Nanobody design against a Sphingomonas SPOR domain-containing protein

Target, a SPOR domain-containing protein from Sphingomonas: PALPTPPTSVAKTPPAPTPPAPKSVAAPPAPVASGSWRVQLGAFRDAGNARRLWGDVAARFAGRQPFYDDAGGVTRLQIGPFASSAEASRACAAIRPTTCVPVRR

Starting nanobody, numbered sequentially along the chain: QVQLVESGGGSVQAGGSLRLSCVASGDTGRVFSAGWFRQAPGKEREGVAALRIISGRTYYADSVKGRFTVSLDNAKNTVYLQMNSLKPEDTALYYCAAAGDYVPGPLDPRDVDYWGQGTQVTVSA

Predicted structure:
Amino acid sequence: PALPTPPTSVAKTPPAPTPPAPKSVAAPPAPVASGSWRVQLGAFRDAGNARRLWGDVAARFAGRQPFYDDAGGVTRLQIGPFASSAEASRACAAIRPTTCVPVRR
Amino acid sequence: QVQLVESGGGSVQAGGSLRLSCVASGDTGRVFSAGWFRQAPGKEREGVAALRIISGRTYYADSVKGRFTVSLDNAKNTVYLQMNSLKPEDTALYYCAAAGDYVPGPLDPRDVDYWGQGTQVTVSA
């Protein structure tokens, strides 16, 4: 025998009007690095040279991103962000003895 | 400023070997490329071998491939040129070179920021 279903009292509830935007895939992303500090590795004749250096050091600065600062006919490679000058200074150990200077943005 | 001092030159018979050394001092953290050039009497200075400091990637002139090896000892701030199977045409004044730029490919003399004084290599038949 069919059992009566419970009354579906409804205020039908429309589904949320927004399909979930793909807000993120299943795993939460790693925390995004933040802060006002970067490290500067050098100044190069053009952006291509700075990008080439980043390609060779990126694995040593996991979780960081490059910044390319064009001024005065050169491109500076900076890497960050870092939350403090101390954190930036510690990150420079990854590329010793190459020059690496904490800078604030 | 970076200073470069070469050593290890000398005279050898054809088929012999020499190892050149180039010790860097000063503000060496700004050097991203290093290498060796040579100049024979009456000829223009030519690139022999180059090395990118961070990646370790090396480049050689066709005339020395398979015979010469460039390498780096970061702890000693020293770049080496191992020269095997030497030929009389390898006779030249050999210069260490360094640059603070990260250009692709072999080191171009126009990109060199620092030169050593040179060390003579003489290969007799």

All structures and binding effects here are computed predictions, not laboratory measurements.

Candidate 1 is D27L/D111N/D113L. Binder D27 in CDR1 grazes target T99, while D111 and D113 in CDR3 each form a salt bridge with target R45. The calculation strongly disfavors the candidate, so the starting sequence remains the working design. No reliable binding pose emerges. Removing two negative partners of that arginine is a plausible cause, though D27L may contribute.

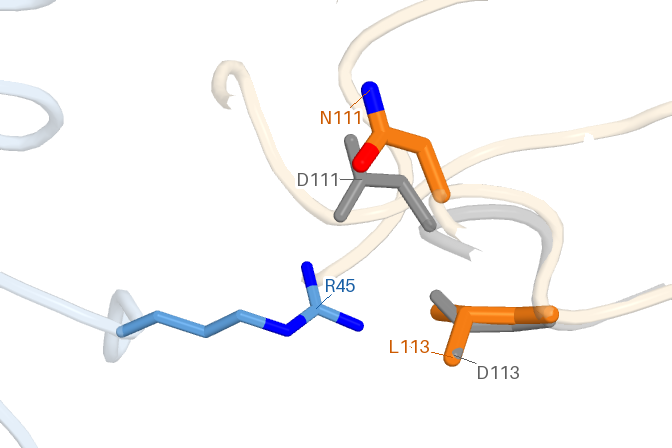
D113L and D111N near target R45, overlaid on the earlier pose, with old side chains gray, new ones orange and target residues blue. Throughout, dashed lines are the polar contacts of just the one model drawn; the description keeps to bonds found in a majority of the models.

Candidate 2 is D101N/R110Y/D113E, all in CDR3. Binder D101 rests against target F44 and R45, forms a salt bridge with R45, and hydrogen-bonds to its backbone and to N49. R110 brushes R45, and D113 pairs with its charge. The candidate scores far below the working design, and its placement is uncertain. Neutralizing the well-connected D101 is the leading suspect, but it is not tested alone.

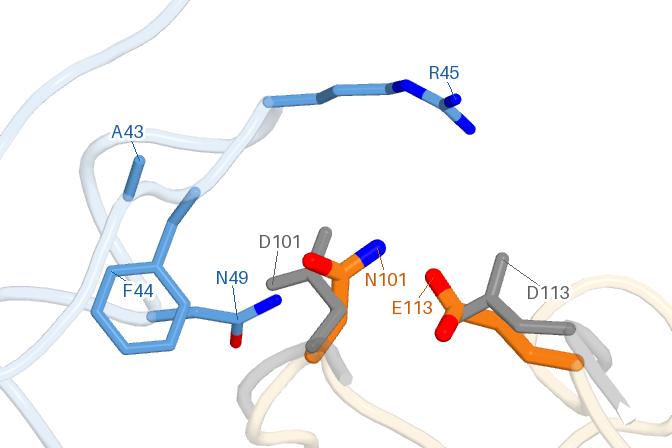
D101N and D113E with target A43, F44, R45 and N49.

Candidate 3 is R57S, at a CDR2 residue with no lasting target contact. It scores level with the working design and is not kept. The serine also stays clear of the target, and binder I54 loses its backbone hydrogen bond to target R60. The arginine appears dispensable.

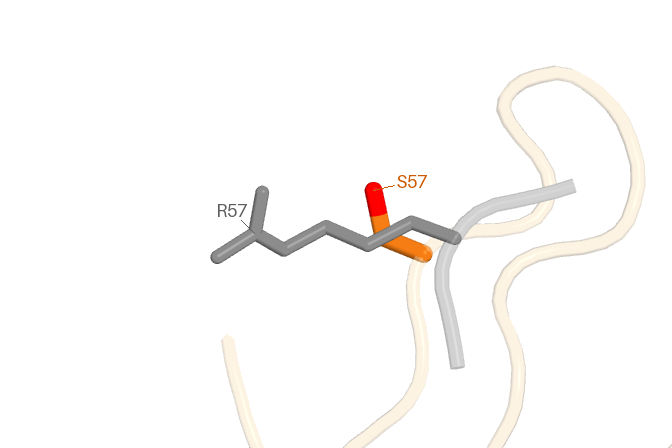
R57S, with no target residue near enough to draw.

Candidate 4 is G100I/P104A in CDR3. Binder G100 lightly touches target A43 and F44, and P104 lies against target R52. The calculation is indifferent, so the working design stands. I100 skims F44, A104 still meets R52, and binder I54 gains contact with target T98. The proline ring seems unnecessary for that R52 contact.

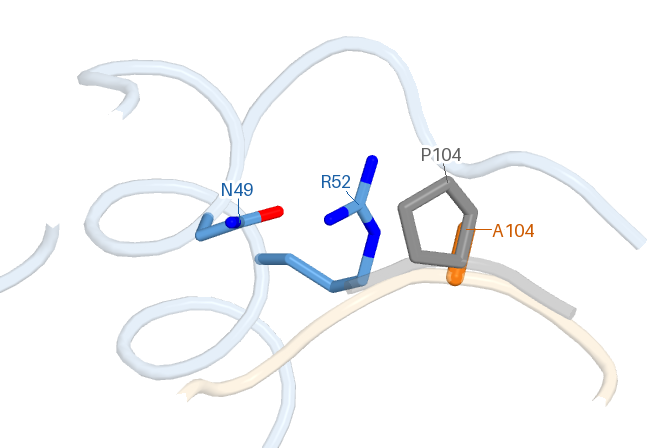
P104A beside target N49 and R52.

Candidate 5 is Y102Q. This CDR3 tyrosine nestles among target F44, N49, R52, L53 and D56, hydrogen-bonding to D56 and, through a backbone group, to R52. The mutation is predicted to destabilize the complex severely, and no dependable pose is found. Glutamine can form hydrogen bonds but probably cannot replace the broad ring lying against the target helix.

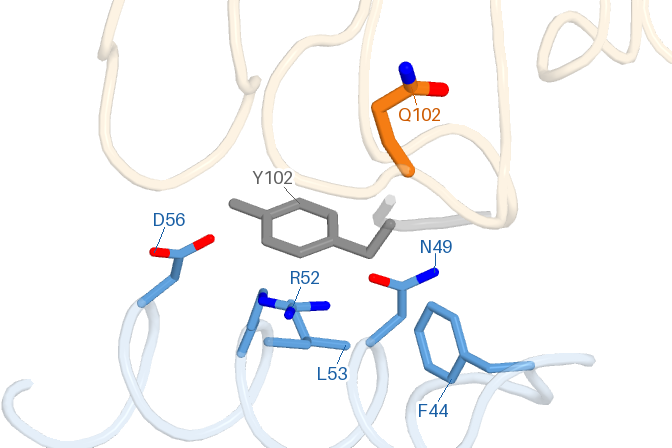
Y102Q among target F44, N49, R52, L53 and D56.

Candidate 6 is R57S/V112Y. Neither binder R57 nor V112 in CDR3 has a persistent target contact. The pair is favored by the calculation and enters the working design. Neither new residue engages the target, and binder I54 loses contact with target D56, so the contacts do not explain the gain. Since R57S alone is neutral, V112Y or the combination is likely responsible.

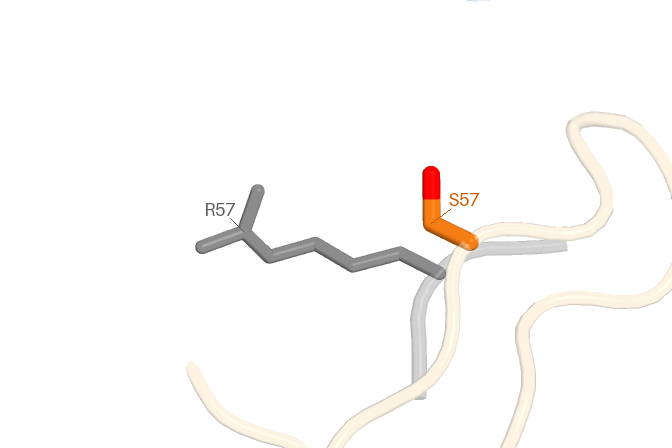
R57S, with no target residue within drawing range.

Candidate 7 is S55N, at a CDR2 serine that leans on target D56. Predicted stability is essentially unchanged, and the serine stays. N55 only grazes target D56 and R60, while binder I54 picks up target I95. This position seems to accept either small polar side chain.

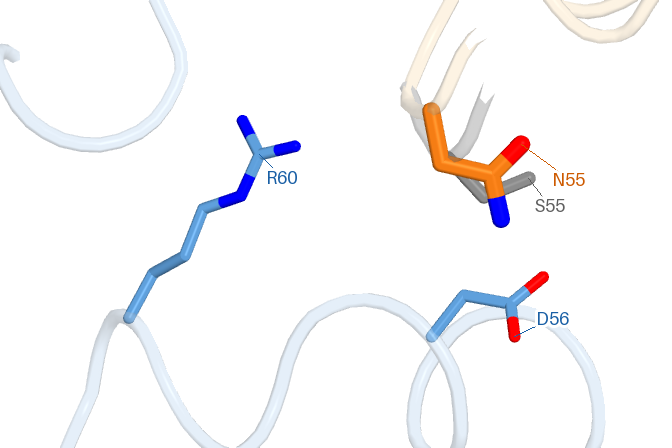
S55N next to target D56 and R60.

Candidate 8 is G29Y/D101E. Binder G29 in CDR1 hydrogen-bonds through its backbone to target T99, and D101 engages target F44, R45 and N49. The calculation heavily disfavors the pair and cannot place it reliably. Glutamate keeps the charge but may reach too far for the aspartate's hydrogen bonds; alternatively, tyrosine may crowd the backbone pairing.

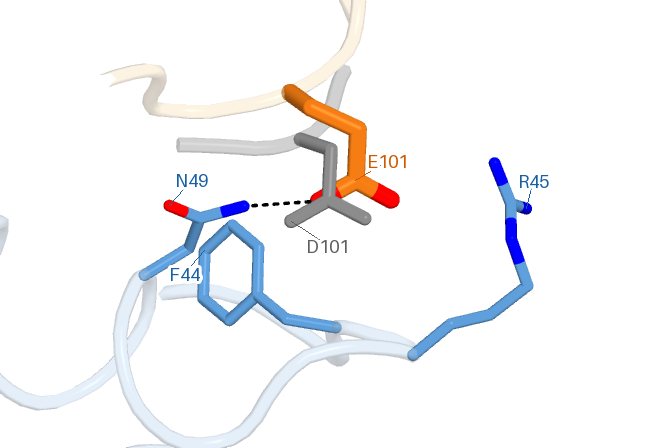
D101E with target F44, R45 and N49.

Candidate 9 is F32V/P104Y. Binder F32 in CDR1 sits against target F44, L53 and T98, and P104 against target R52. It scores well below the working design, a large drop that leaves no trustworthy pose. Valine may underfill the hydrophobic patch, or tyrosine may be too bulky beside R52.

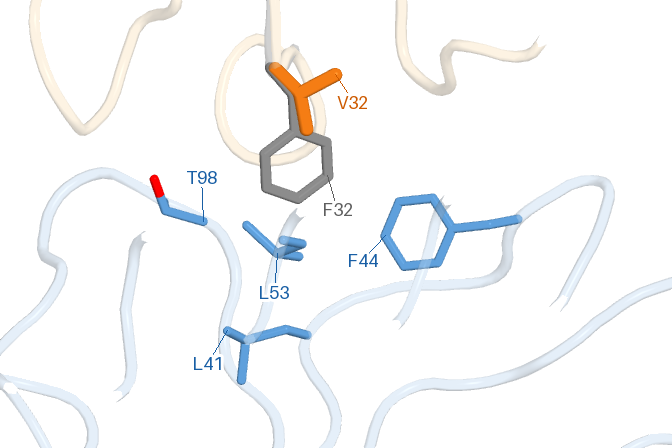
F32V overlaid on the earlier pose, with target L41, F44, L53 and T98.

Candidate 10 is G29L/Y102D. Binder G29 pairs with the backbone of target T99, while Y102 spans target F44 and the helix from N49 to D56. A large destabilization is predicted, with the binding mode unresolved. Aspartate removes the ring, as Y102Q does, and could also repel target D56. The effect of G29L cannot be separated out.

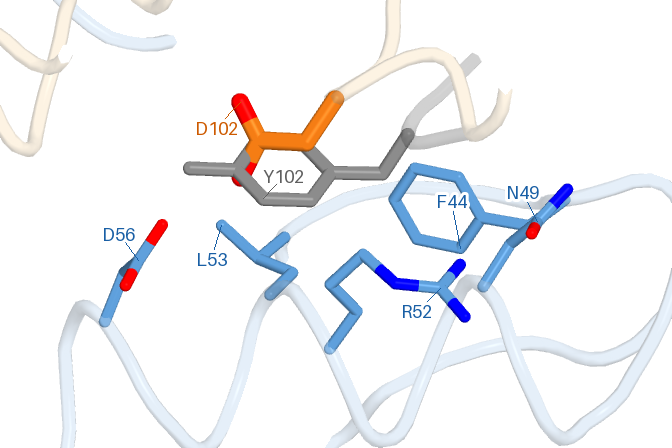
Y102D overlaid on the earlier pose, with target F44, N49, R52, L53 and D56.

Candidate 11 is G100I alone, at a binder glycine that just reaches target F44. It is predicted to stabilize the complex and is carried forward. I100 still only brushes F44, while binder G29 loses a hydrogen bond to target T99 and S55 loses contact with target D56. These contacts do not account for the gain. Isoleucine might stiffen CDR3, although candidate 4, with P104A and an earlier background, shows no net benefit.

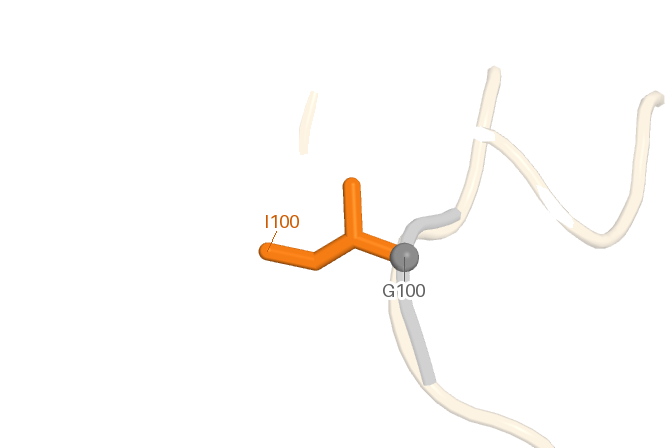
G100I, with no target residue close enough to show.

Candidate 12 is R30Q/I54E. Binder R30 in CDR1 skims target T99. I54 in CDR2 now rests against target V57 and I95, with a backbone hydrogen bond to R60. The candidate scores far below the working design and yields no credible pose. A charge among nonpolar side chains and near target D56 is probably costly, though R30Q may share the blame.

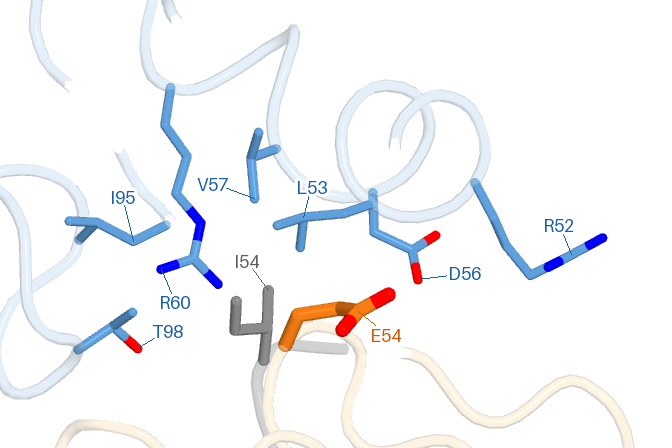
I54E overlaid on the earlier pose, with target residues including D56, V57, R60 and I95.

Candidate 13 is F32P/R52F. Binder F32 covers target F44, L53 and T98, and the binder's R52 in CDR2 lies near the like-charged target R52. The pair is strongly disfavored by the calculation, which settles on no clear pose. Any relief of repulsion may be outweighed by losing the F32 ring or by proline distorting CDR1.

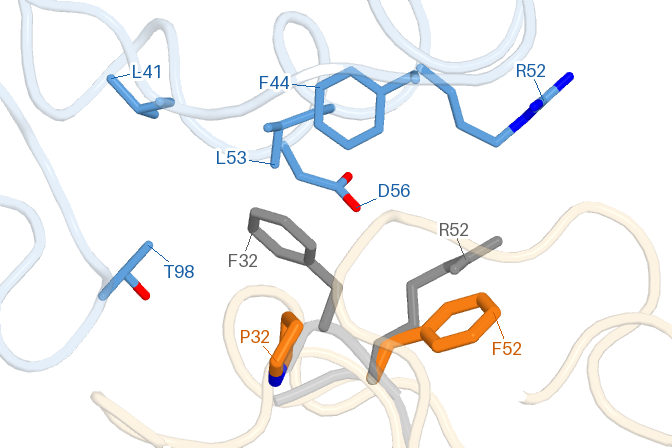
Binder F32P and R52F overlaid on the earlier pose, with target residues including F44, R52, L53 and T98.

Candidate 14 is A99L/P104A/G105N in CDR3. Binder A99 and G105 make no sustained target contact, and P104 lies against target R52. The candidate scores above the working design and replaces it. L99 grazes target R45, A104 touches R52 only lightly, and N105 stays clear. Binder D111 gains a backbone hydrogen bond to R45, D113 regains its salt bridge there, and G29 recovers its hydrogen bond to target T99. The three together may seat the loop better around R45.

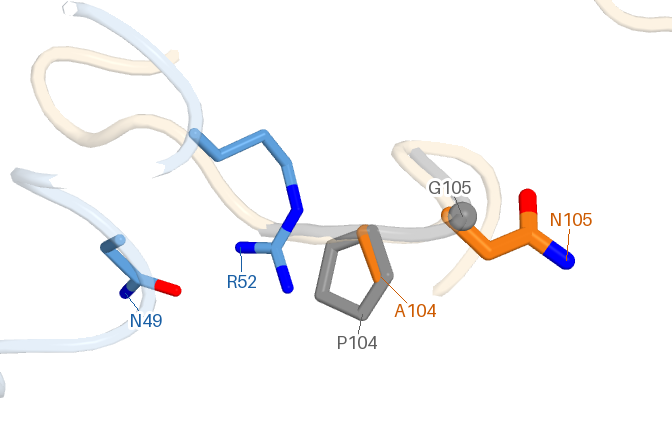
P104A and G105N near target N49 and R52.

Candidate 15 is F32L/D101P/A104Y. Binder F32 contacts target F44, L53 and T98, D101 grips target R45 and N49, and A104 brushes target R52. The mutations are predicted to destabilize the complex greatly, and no pose can be trusted. Proline removes the aspartate's charge and hydrogen-bonding groups, though the smaller L32 or bulkier Y104 could also matter.

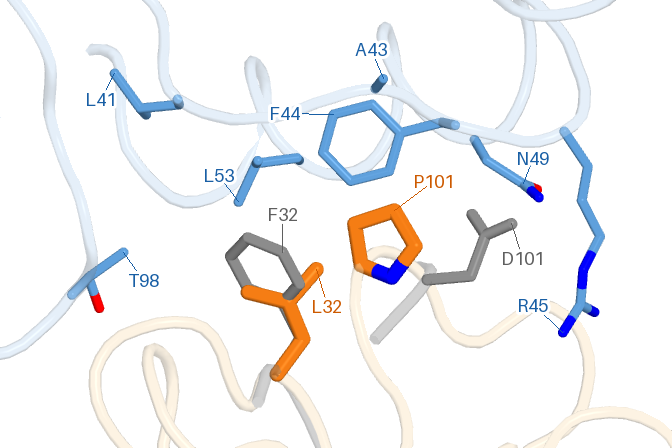
D101P and F32L overlaid on the earlier pose, with target residues including F44, R45, N49 and L53.

Candidate 16 is G29S/F32Q. Binder G29 hydrogen-bonds to target T99, and F32 fills the patch formed by target F44, L53 and T98. It scores below the working design and is dropped. S29 keeps the backbone bonds and adds another hydrogen bond to T99, and binder I54 gains contact with target I95. Q32, however, only skims target L41, F44, L53 and T98, so lost aromatic packing likely outweighs the additions.

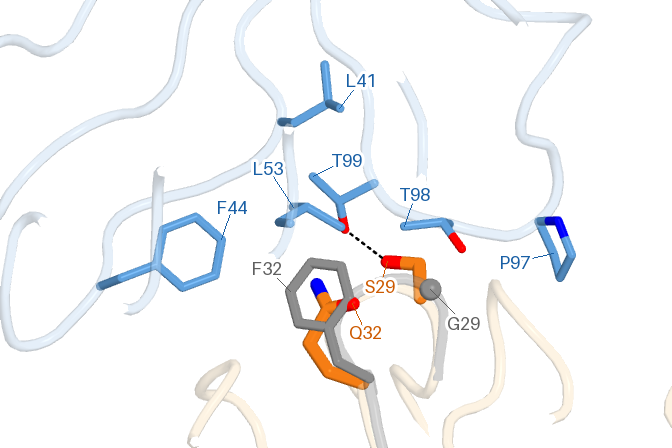
G29S and F32Q with target L41, F44, L53, P97, T98 and T99.

The best design overall is candidate 14, carrying R57S/A99L/G100I/P104A/G105N/V112Y. It scores far above the starting nanobody, and its interface is modelled with confidence.

Final sequence: QVQLVESGGGSVQAGGSLRLSCVASGDTGRVFSAGWFRQAPGKEREGVAALRIISGSTYYADSVKGRFTVSLDNAKNTVYLQMNSLKPEDTALYYCAALIDYVANPLDPRDYDYWGQGTQVTVSA

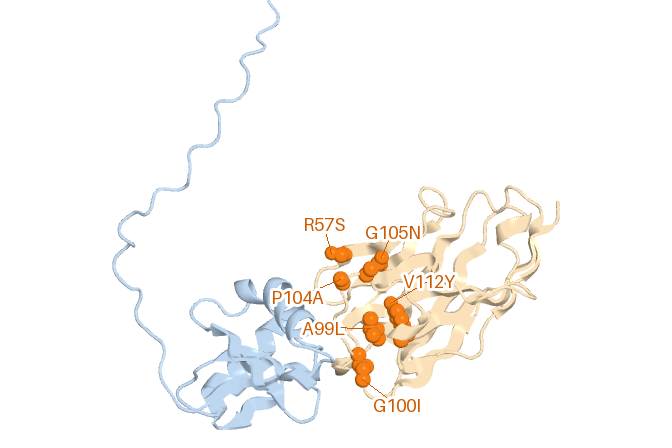
The final complex, with the target pale blue, the binder pale orange and side chains that differ from the start as orange spheres.

For this target, the predictions favor acidic side chains around target R45: binder D101, which also bonds to target N49, supported by D111 and D113. They favor aromatic rings over target F44 and L53, supplied by binder F32 and by Y102, whose hydroxyl suits target D56. Nonpolar binder I54 meets target V57 and offers its backbone to R60, while binder G29 pairs with the backbone of target T99, a pairing that serine also preserves.

The predicted gains come from mutations with little direct target contact, mostly in CDR3, that leave these anchors intact. The calculations argue against removing the Y102 ring and, less firmly because those mutations come in groups, against shrinking F32, replacing D101, stripping the acids around target R45, charging binder position 54, or adding bulk at binder positions 29 and 104.